Scientist: The target is the bacteriophage tail tape measure C-terminal domain-containing protein from Alphaproteobacteria, with this sequence: MTITPINVPDLINQIKTQATAILGQNIETAQGFSQQQLAAMAQQAETIAGGIASGEIRPSLQQFFLDQLKQSAQNFVRVLVGLSLVTAEQLWNGVVGTLWGALSGATGLHFTPPAWGQ

The starting minibinder is: DNSKVFFILFKNAQFLLEIAESQLIFLLKSKGDKDIDIKKKISEFKDKPSNSLIKIYKEAKNESEEEVQKKLKKLLKKANKVFDKIFKKLV

A model of the two together, with the target as the first chain:
Amino acid sequence: MTITPINVPDLINQIKTQATAILGQNIETAQGFSQQQLAAMAQQAETIAGGIASGEIRPSLQQFFLDQLKQSAQNFVRVLVGLSLVTAEQLWNGVVGTLWGALSGATGLHFTPPAWGQ
Amino acid sequence: DNSKVFFILFKNAQFLLEIAESQLIFLLKSKGDKDIDIKKKISEFKDKPSNSLIKIYKEAKNESEEEVQKKLKKLLKKANKVFDKIFKKLV
Repeated sequence: MTITPINVPDLINQIKTQATAILGQNIETAQGFSQQQLAAMAQQAETIAGGIASGEIRPSLQQFFLDQLKQSAQNFVRVLVGLSLVTAEQLWNGVVGTLWGALSGATGLHFTPPAWGQ
Repeated sequence: DNSKVFFILFKNAQFLLEIAESQLIFLLKSKGDKDIDIKKKISEFKDKPSNSLIKIYKEAKNESEEEVQKKLKKLLKKANKVFDKIFKKLV
């Protein structure tokens, strides 16, 4: 069993790659605030994964933290969709798939990515 | 060494509020709002949730994790409602 701790710069780049492929352009170039948002979500995921891996976040609390991360991703997606840059579902799947994959890799647990609108 | 679960709870609530604030600033700038008008609109989002988060943190030492979790859920739900209100006016 291999545990891959979250490297925040790498996770930022993974999300950026997914978002760029979906947007068809570099989101950094479009808006500086997108970089800040990516960094904050990556740091949030790292904090959650660390707490789960250490046992500080008990199983009974895991869903609460996952719901917070989901809400952060929702806010990120809603703004980009509201600016007519992408479809919601496509961007959501790229971003949330990356974040939940990183959580699973860092904890050795299986976290099913939430669907858009859930 | 620390009361680590409470630190993580509050750190994640803080991240969520910071992300939402950054998104509102980004959206307002993209719609052409001036910095002074942005500051005014963001103060409505920032001041209430931030003060409530500090209060919940101070009270947490006398409360169960379930009580703190419930208060944070309510706070974050209120913050998201303010976000939605501002977002809908712009989009």

Colleague: All the structures and outcomes we discuss are computed predictions, not experimental measurements.

Scientist: With the starting design as the template, what does F to I at position 26, in the binder's first helix, do?

Colleague: It is predicted to be tolerated, with no real gain, so the template stays. The phenylalanine ring lies against target Q31, F33, V79 and L83, where a loop meets a helix. Isoleucine rests against target G32 and S34 instead, and these loop contacts may make up for the lost ones.

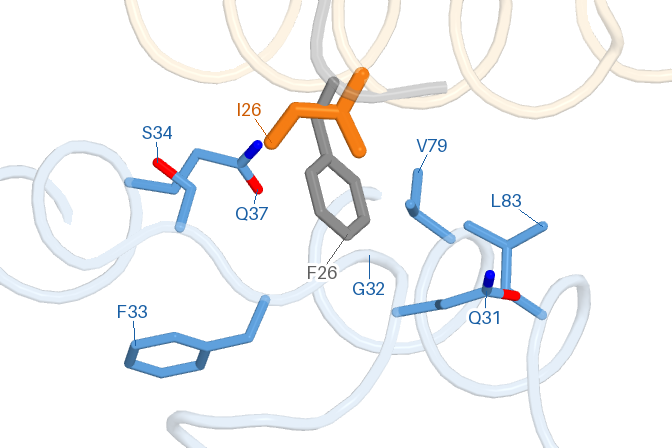
F to I at position 26, with the old side chain in gray, the new one in orange, and target residues including G32, F33, S34 and V79 in blue. Throughout, dashed lines are the polar contacts of just the one model drawn; a bond that most other predictions lack is treated as absent in the text.

Scientist: And F to H at position 26?

Colleague: That ranks worse and is dropped. Histidine hydrogen-bonds to the backbone of target Q31 but gives up F33, V79 and L83. A polar ring is probably a poor substitute beside those nonpolar side chains.

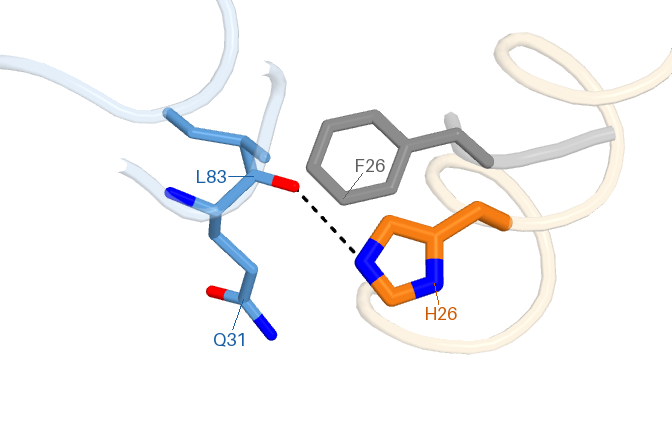
F to H at position 26 near target Q31 and L83, with the old binder overlaid on the new pose.

Scientist: What about its neighbor, L to I at position 27?

Colleague: Predicted affinity falls, so leucine stays. Binder L27 only grazes target L83, and the isoleucine candidate cannot be placed reliably, so the contacts do not explain the loss.

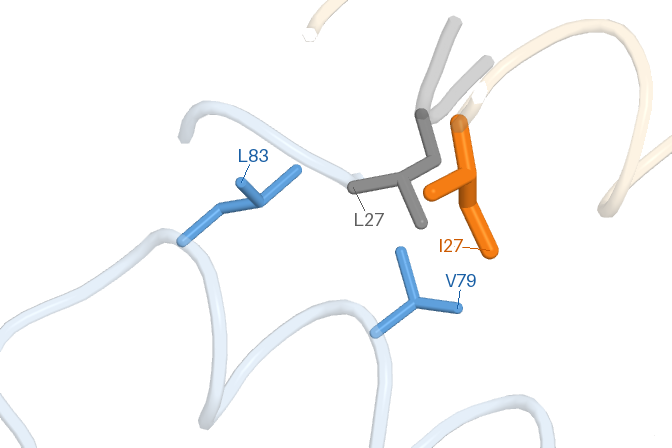
L to I at position 27, with target V79 and L83.

Scientist: Near the start of that helix, how does I to L at position 8 fare?

Colleague: It ranks better and becomes the template. Both side chains touch target E56, I57 and F65, so no new partner accounts for the gain. Leucine branches farther from the backbone and generally suits helices better, which may improve the fit.

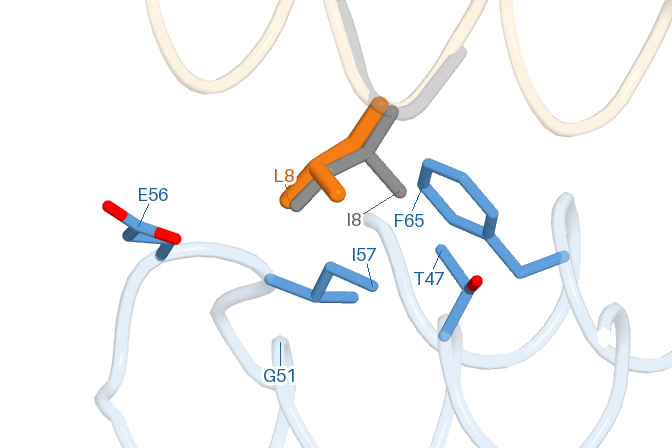
I to L at position 8, with target E56, I57 and F65.

Scientist: Suppose V to T at position 5 comes with F to R at position 83, in the third helix.

Colleague: The pair is predicted to be severely damaging and is discarded. In the template, binder V5 brushes target E56 and L61, while binder F83 lies against target N75 and R78. The candidate has no dependable bound arrangement. An arginine could be repelled by target R78, but the effects of the two mutations cannot be separated.

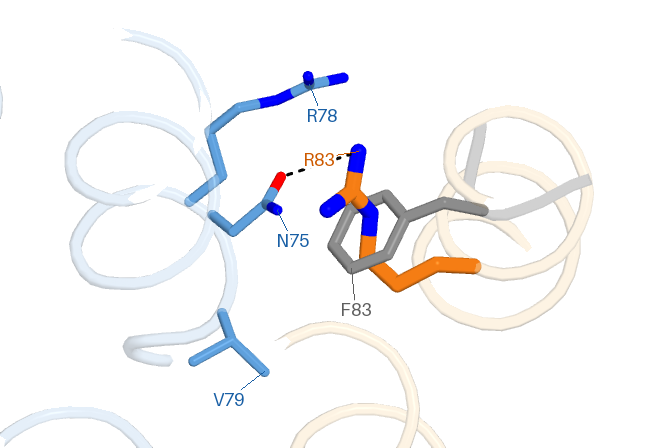
F to R at position 83, with target N75, R78 and V79.

Scientist: What of L to F at position 9 with Q to S at position 23, both in the first helix?

Colleague: Together they are predicted to strengthen binding, and both enter the template. Binder F9 meets target F64 and F65 as leucine did, now offering an aromatic ring to aromatic partners. The small S23 keeps target V79 but loses glutamine's hydrogen bond to Q37 and its contact with N75 and F76. Elsewhere, the backbone of binder S22 gains a hydrogen bond to target Q37, and binder K4 loses its salt bridge to target E56. Fuller aromatic packing is plausible, though neither mutation can take the credit alone.

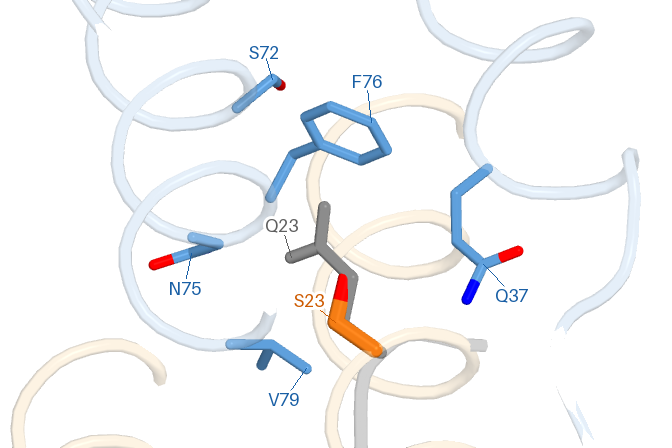
Q to S at position 23, with target Q37, N75, F76 and V79.

Scientist: In the third helix, what follows from D to N at position 84?

Colleague: Predicted affinity hardly moves, and the template keeps aspartate. Its salt bridge to target R78 becomes a hydrogen bond, suggesting that a neutral polar partner serves about as well as a charged one.

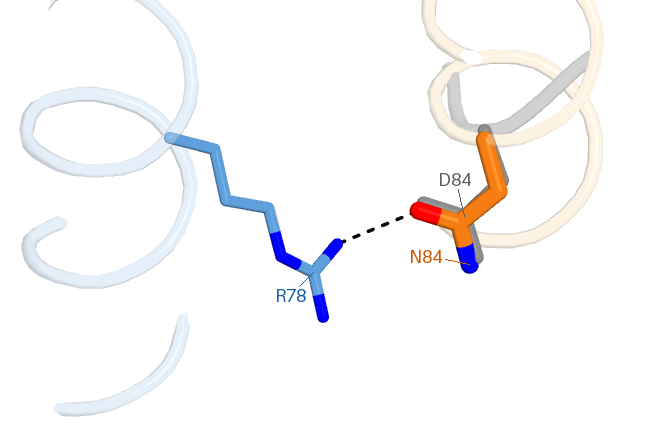
D to N at position 84, with target R78.

Scientist: And K to N at position 73, in the same helix?

Colleague: It ranks level with the template and is not adopted. Asparagine preserves lysine's contact with target F64 and adds a hydrogen bond to target Q68. That bond may do little more than replace bonds to water.

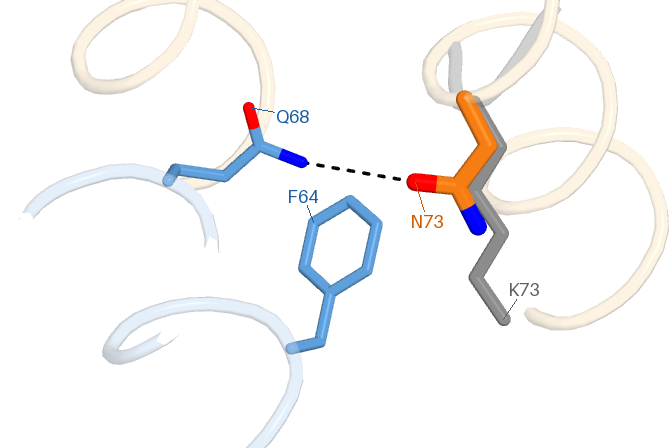
K to N at position 73, with target F64 and Q68.

Scientist: How about L to K at position 16, in the first helix, plus Q to E at position 69, in the third?

Colleague: This candidate ranks far worse, so neither is kept. Binder K16 still lies along target Q68 and Q71 and adds hydrogen bonds to them, while binder E69 still touches target F64. Elsewhere, binder I19 gains target Q37, but binder S22 loses its backbone bond to that residue, and binder S23 and F26 lose target V79 and A30, respectively. The new charges may be costly to bury or may shift the helix, but which mutation matters more is unresolved.

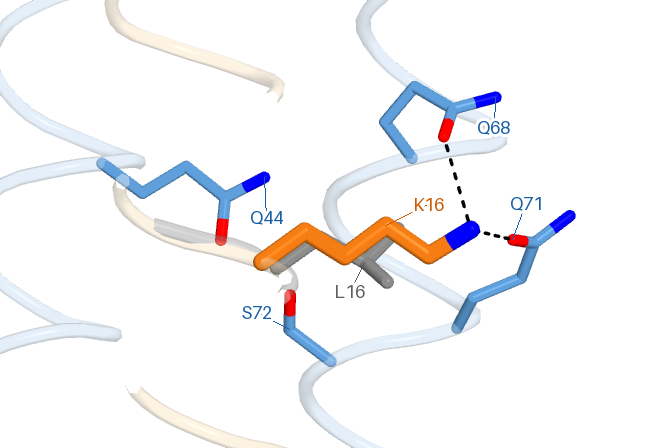
L to K at position 16, with target Q68 and Q71.

Scientist: What does Q to K at position 69 do by itself?

Colleague: The ranking is essentially unchanged, and glutamine stays. Either side chain leans on target F64, perhaps through its methylene groups, which would make the swap from amide to amine unimportant.

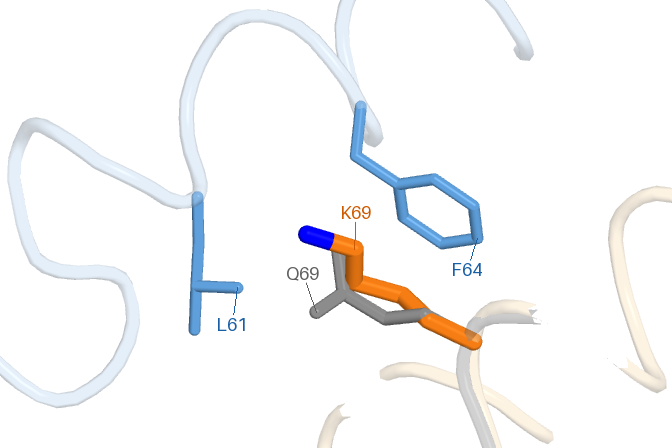
Q to K at position 69, with target L61 and F64.

Scientist: Back in the first helix, what about F to L at position 15?

Colleague: Predicted affinity rises, and this becomes the template. Leucine covers the same target residues as the ring, A40, Q43 and Q44, although binder S22 loses its backbone hydrogen bond to target Q37. A smaller nonpolar side chain may settle more easily against this stretch of helix, but the contacts alone do not show why.

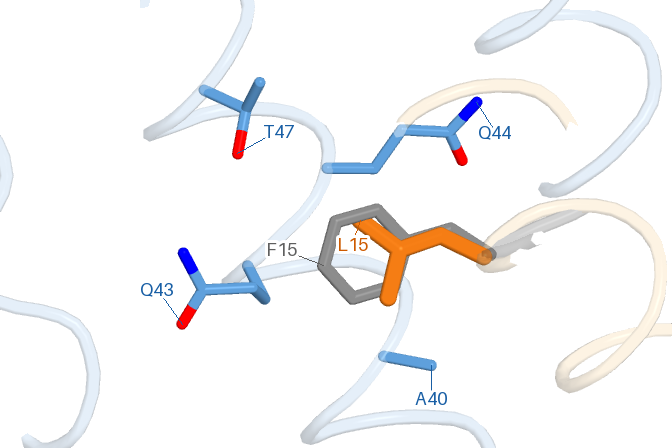
F to L at position 15, with target A40, Q43 and Q44.

Scientist: Take L to Q at position 16 together with F to W at position 87, near the end of the third helix.

Colleague: That combination is expected to hurt and is set aside. Glutamine retains target Q68 and Q71. Tryptophan stays against target R78 and adds a hydrogen bond to its backbone, while binder S22 loses its bond to target Q36. That distant loss suggests a shift in how the binder sits, which either mutation could cause.

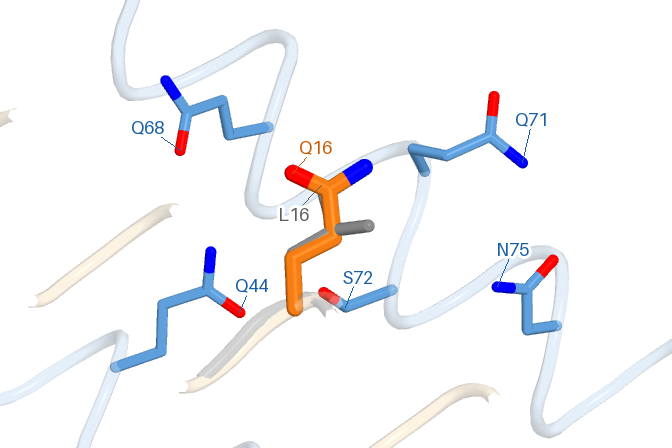
L to Q at position 16, with target Q68, Q71 and S72.

Scientist: What happens with S to T at position 22 and K to Y at position 73?

Colleague: They are predicted to weaken binding, so the template stands. In the first helix, threonine stays beside target Q36 and Q37 but lacks serine's hydrogen bond to Q36. In the third, tyrosine only skims target F64, where lysine made fuller contact. Either loss could contribute.

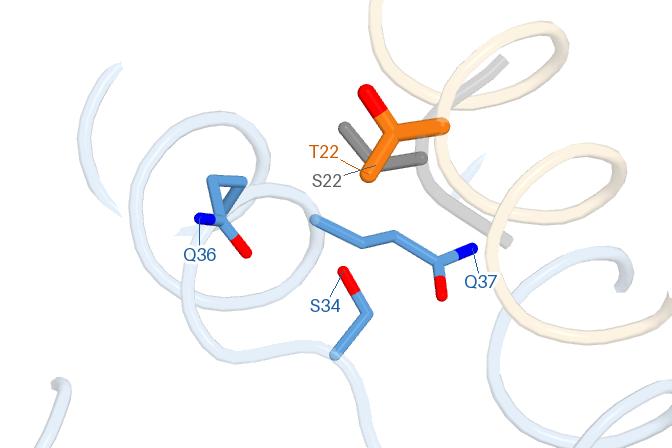
S to T at position 22, with target S34, Q36 and Q37.

Scientist: How does F to N at position 26 compare with the template?

Colleague: It ranks worse and is rejected. In this template, binder F26 nestles among target A30, G32, F33, V79, L80 and L83. Asparagine hydrogen-bonds to the backbone of target G32 and F33 and touches S34, but leaves the nonpolar helix residues. Binder S22 also loses its bond to target Q36. The new polar bonds apparently cannot repay those losses.

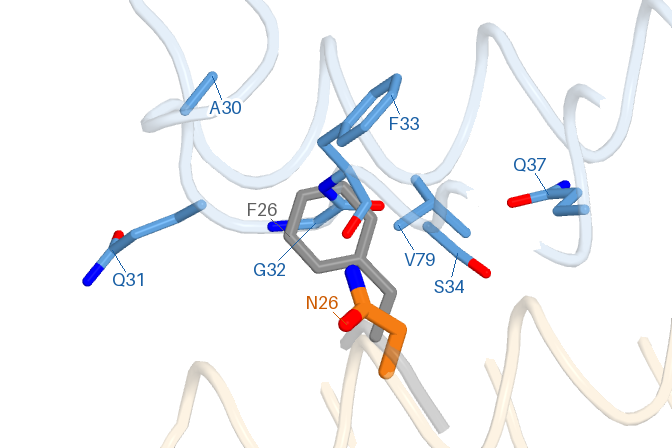
F to N at position 26, with target G32, F33, S34 and V79.

Scientist: And F to L at position 26?

Colleague: Predicted affinity drops, so phenylalanine remains. Leucine holds target G32, F33 and V79 but misses A30, L80 and L83, and the bond from binder S22 to target Q36 again disappears. Since isoleucine is tolerated on the starting design, a ring may not be essential. Shape and surroundings probably matter along with nonpolar character.

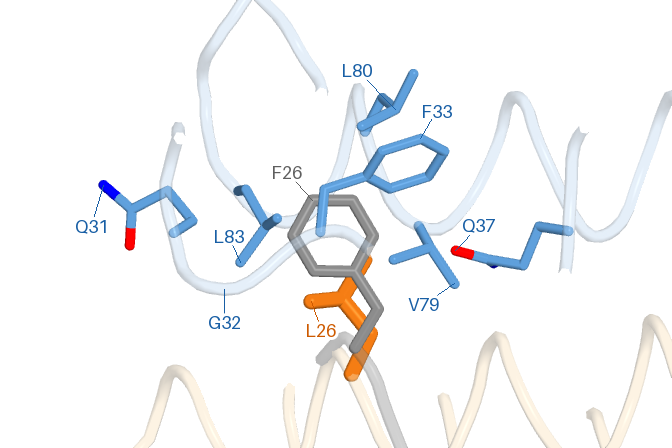
F to L at position 26, with target F33, V79, L80 and L83.

Scientist: What about D to S at position 1, in the loop that begins the binder?

Colleague: It is predicted to be neutral and is not carried forward. Neither residue makes lasting contact with the target, which fits that result.

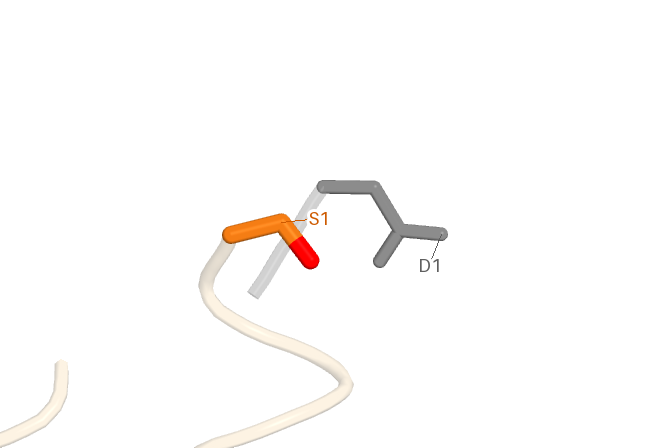
D to S at position 1, with the old binder overlaid on the new pose and no target residue near enough to draw.

Scientist: In the first helix, what does F to V at position 9 do?

Colleague: It is expected to hurt badly, and F9 stays. Phenylalanine spans target L61, F64 and F65, whereas valine keeps F64 and F65 but loses L61. Short and branched near the backbone, valine probably fills this patch poorly and suits the helix less. This shows that position 9 matters in the predictions, though it does not isolate phenylalanine's advantage over the original leucine.

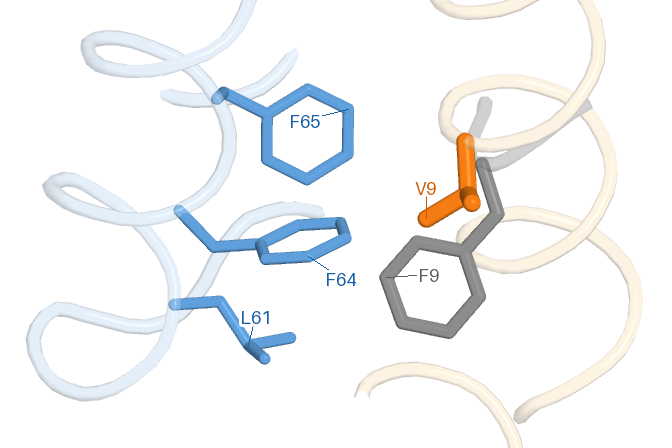
F to V at position 9, with target L61, F64 and F65.

Scientist: How does L to R at position 16 fare alone?

Colleague: It ranks about the same, so leucine is retained. Arginine keeps target Q71, trades Q68 for S72 and hydrogen-bonds to N75, while binder F83 loses contact with target R78. The gains and losses may cancel. A positive charge can evidently be accommodated here, so we should not assume that lysine causes the earlier pair's steep fall.

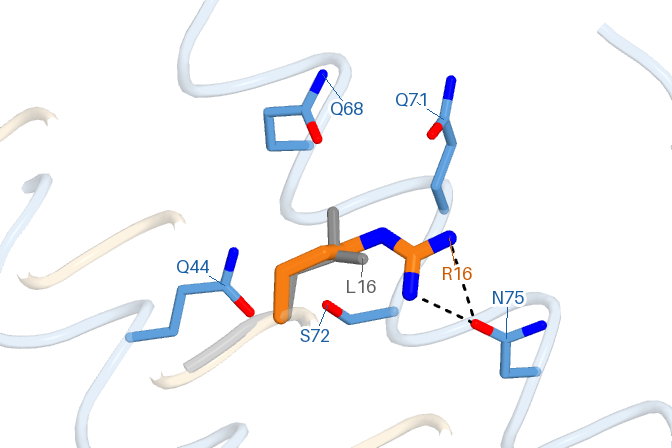
L to R at position 16, with target Q68, Q71, S72 and N75.

Scientist: And L to K at position 27?

Colleague: The mutation is predicted to be tolerated, leaving the template as it is. Leucine here touches target V79 and L83, while lysine keeps only V79. Binder S30 also loses target L83, but binder E18 gains target A40 and binder F87 gains target V79, which may compensate.

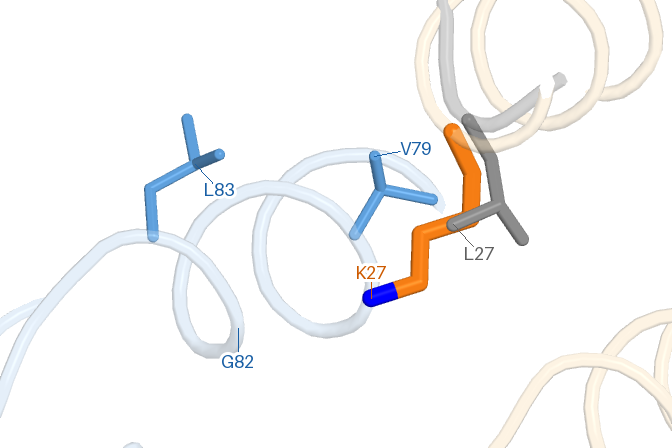
L to K at position 27, with target V79, G82 and L83.

Scientist: Which design ranks best overall?

Colleague: The one carrying I to L at position 8, L to F at position 9, F to L at position 15 and Q to S at position 23. It ranks far better than the start, with moderate confidence in its predicted interface. Its sequence is: DNSKVFFLFFKNAQLLLEIAESSLIFLLKSKGDKDIDIKKKISEFKDKPSNSLIKIYKEAKNESEEEVQKKLKKLLKKANKVFDKIFKKLV

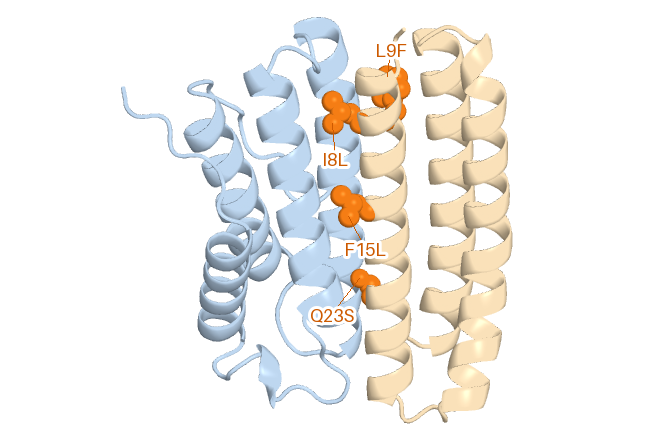
The final complex, with the target in pale blue, the binder in pale orange and the side chains that differ from the start as orange spheres.

Scientist: So what does this target want from a binder?

Colleague: The predictions favor a first helix with well-fitted nonpolar side chains along its length. At one end, binder L8 and a large F9 cover the target's I57, L61, F64 and F65. In the middle, leucine is preferred to phenylalanine at binder position 15, beside target A40, Q43 and Q44, and position 16 accepts leucine or arginine. At the other end, binder F26 bridges the target loop around F33 and the helix bearing V79, L80 and L83. Serine at binder position 23 is favored in company with F9. The hydrogen bond from binder S22 to target Q36 seems worth preserving, since several lower-ranked candidates lose it, although its effect is never isolated.

The third helix supplies further contacts, with binder positions 69 and 73 against target F64, and binder F83, D84 and F87 around target R78. It tolerates lysine at 69 and asparagine at 73 or 84. The predictions argue against valine at binder position 9, histidine, asparagine or leucine at 26, and isoleucine at 27. Arginine at 83 and the other mutations from lower-ranked pairs remain suspect only in combination. Extra hydrogen bonds alone bring no dependable gain in predicted affinity, especially when nonpolar contact is given up to make them.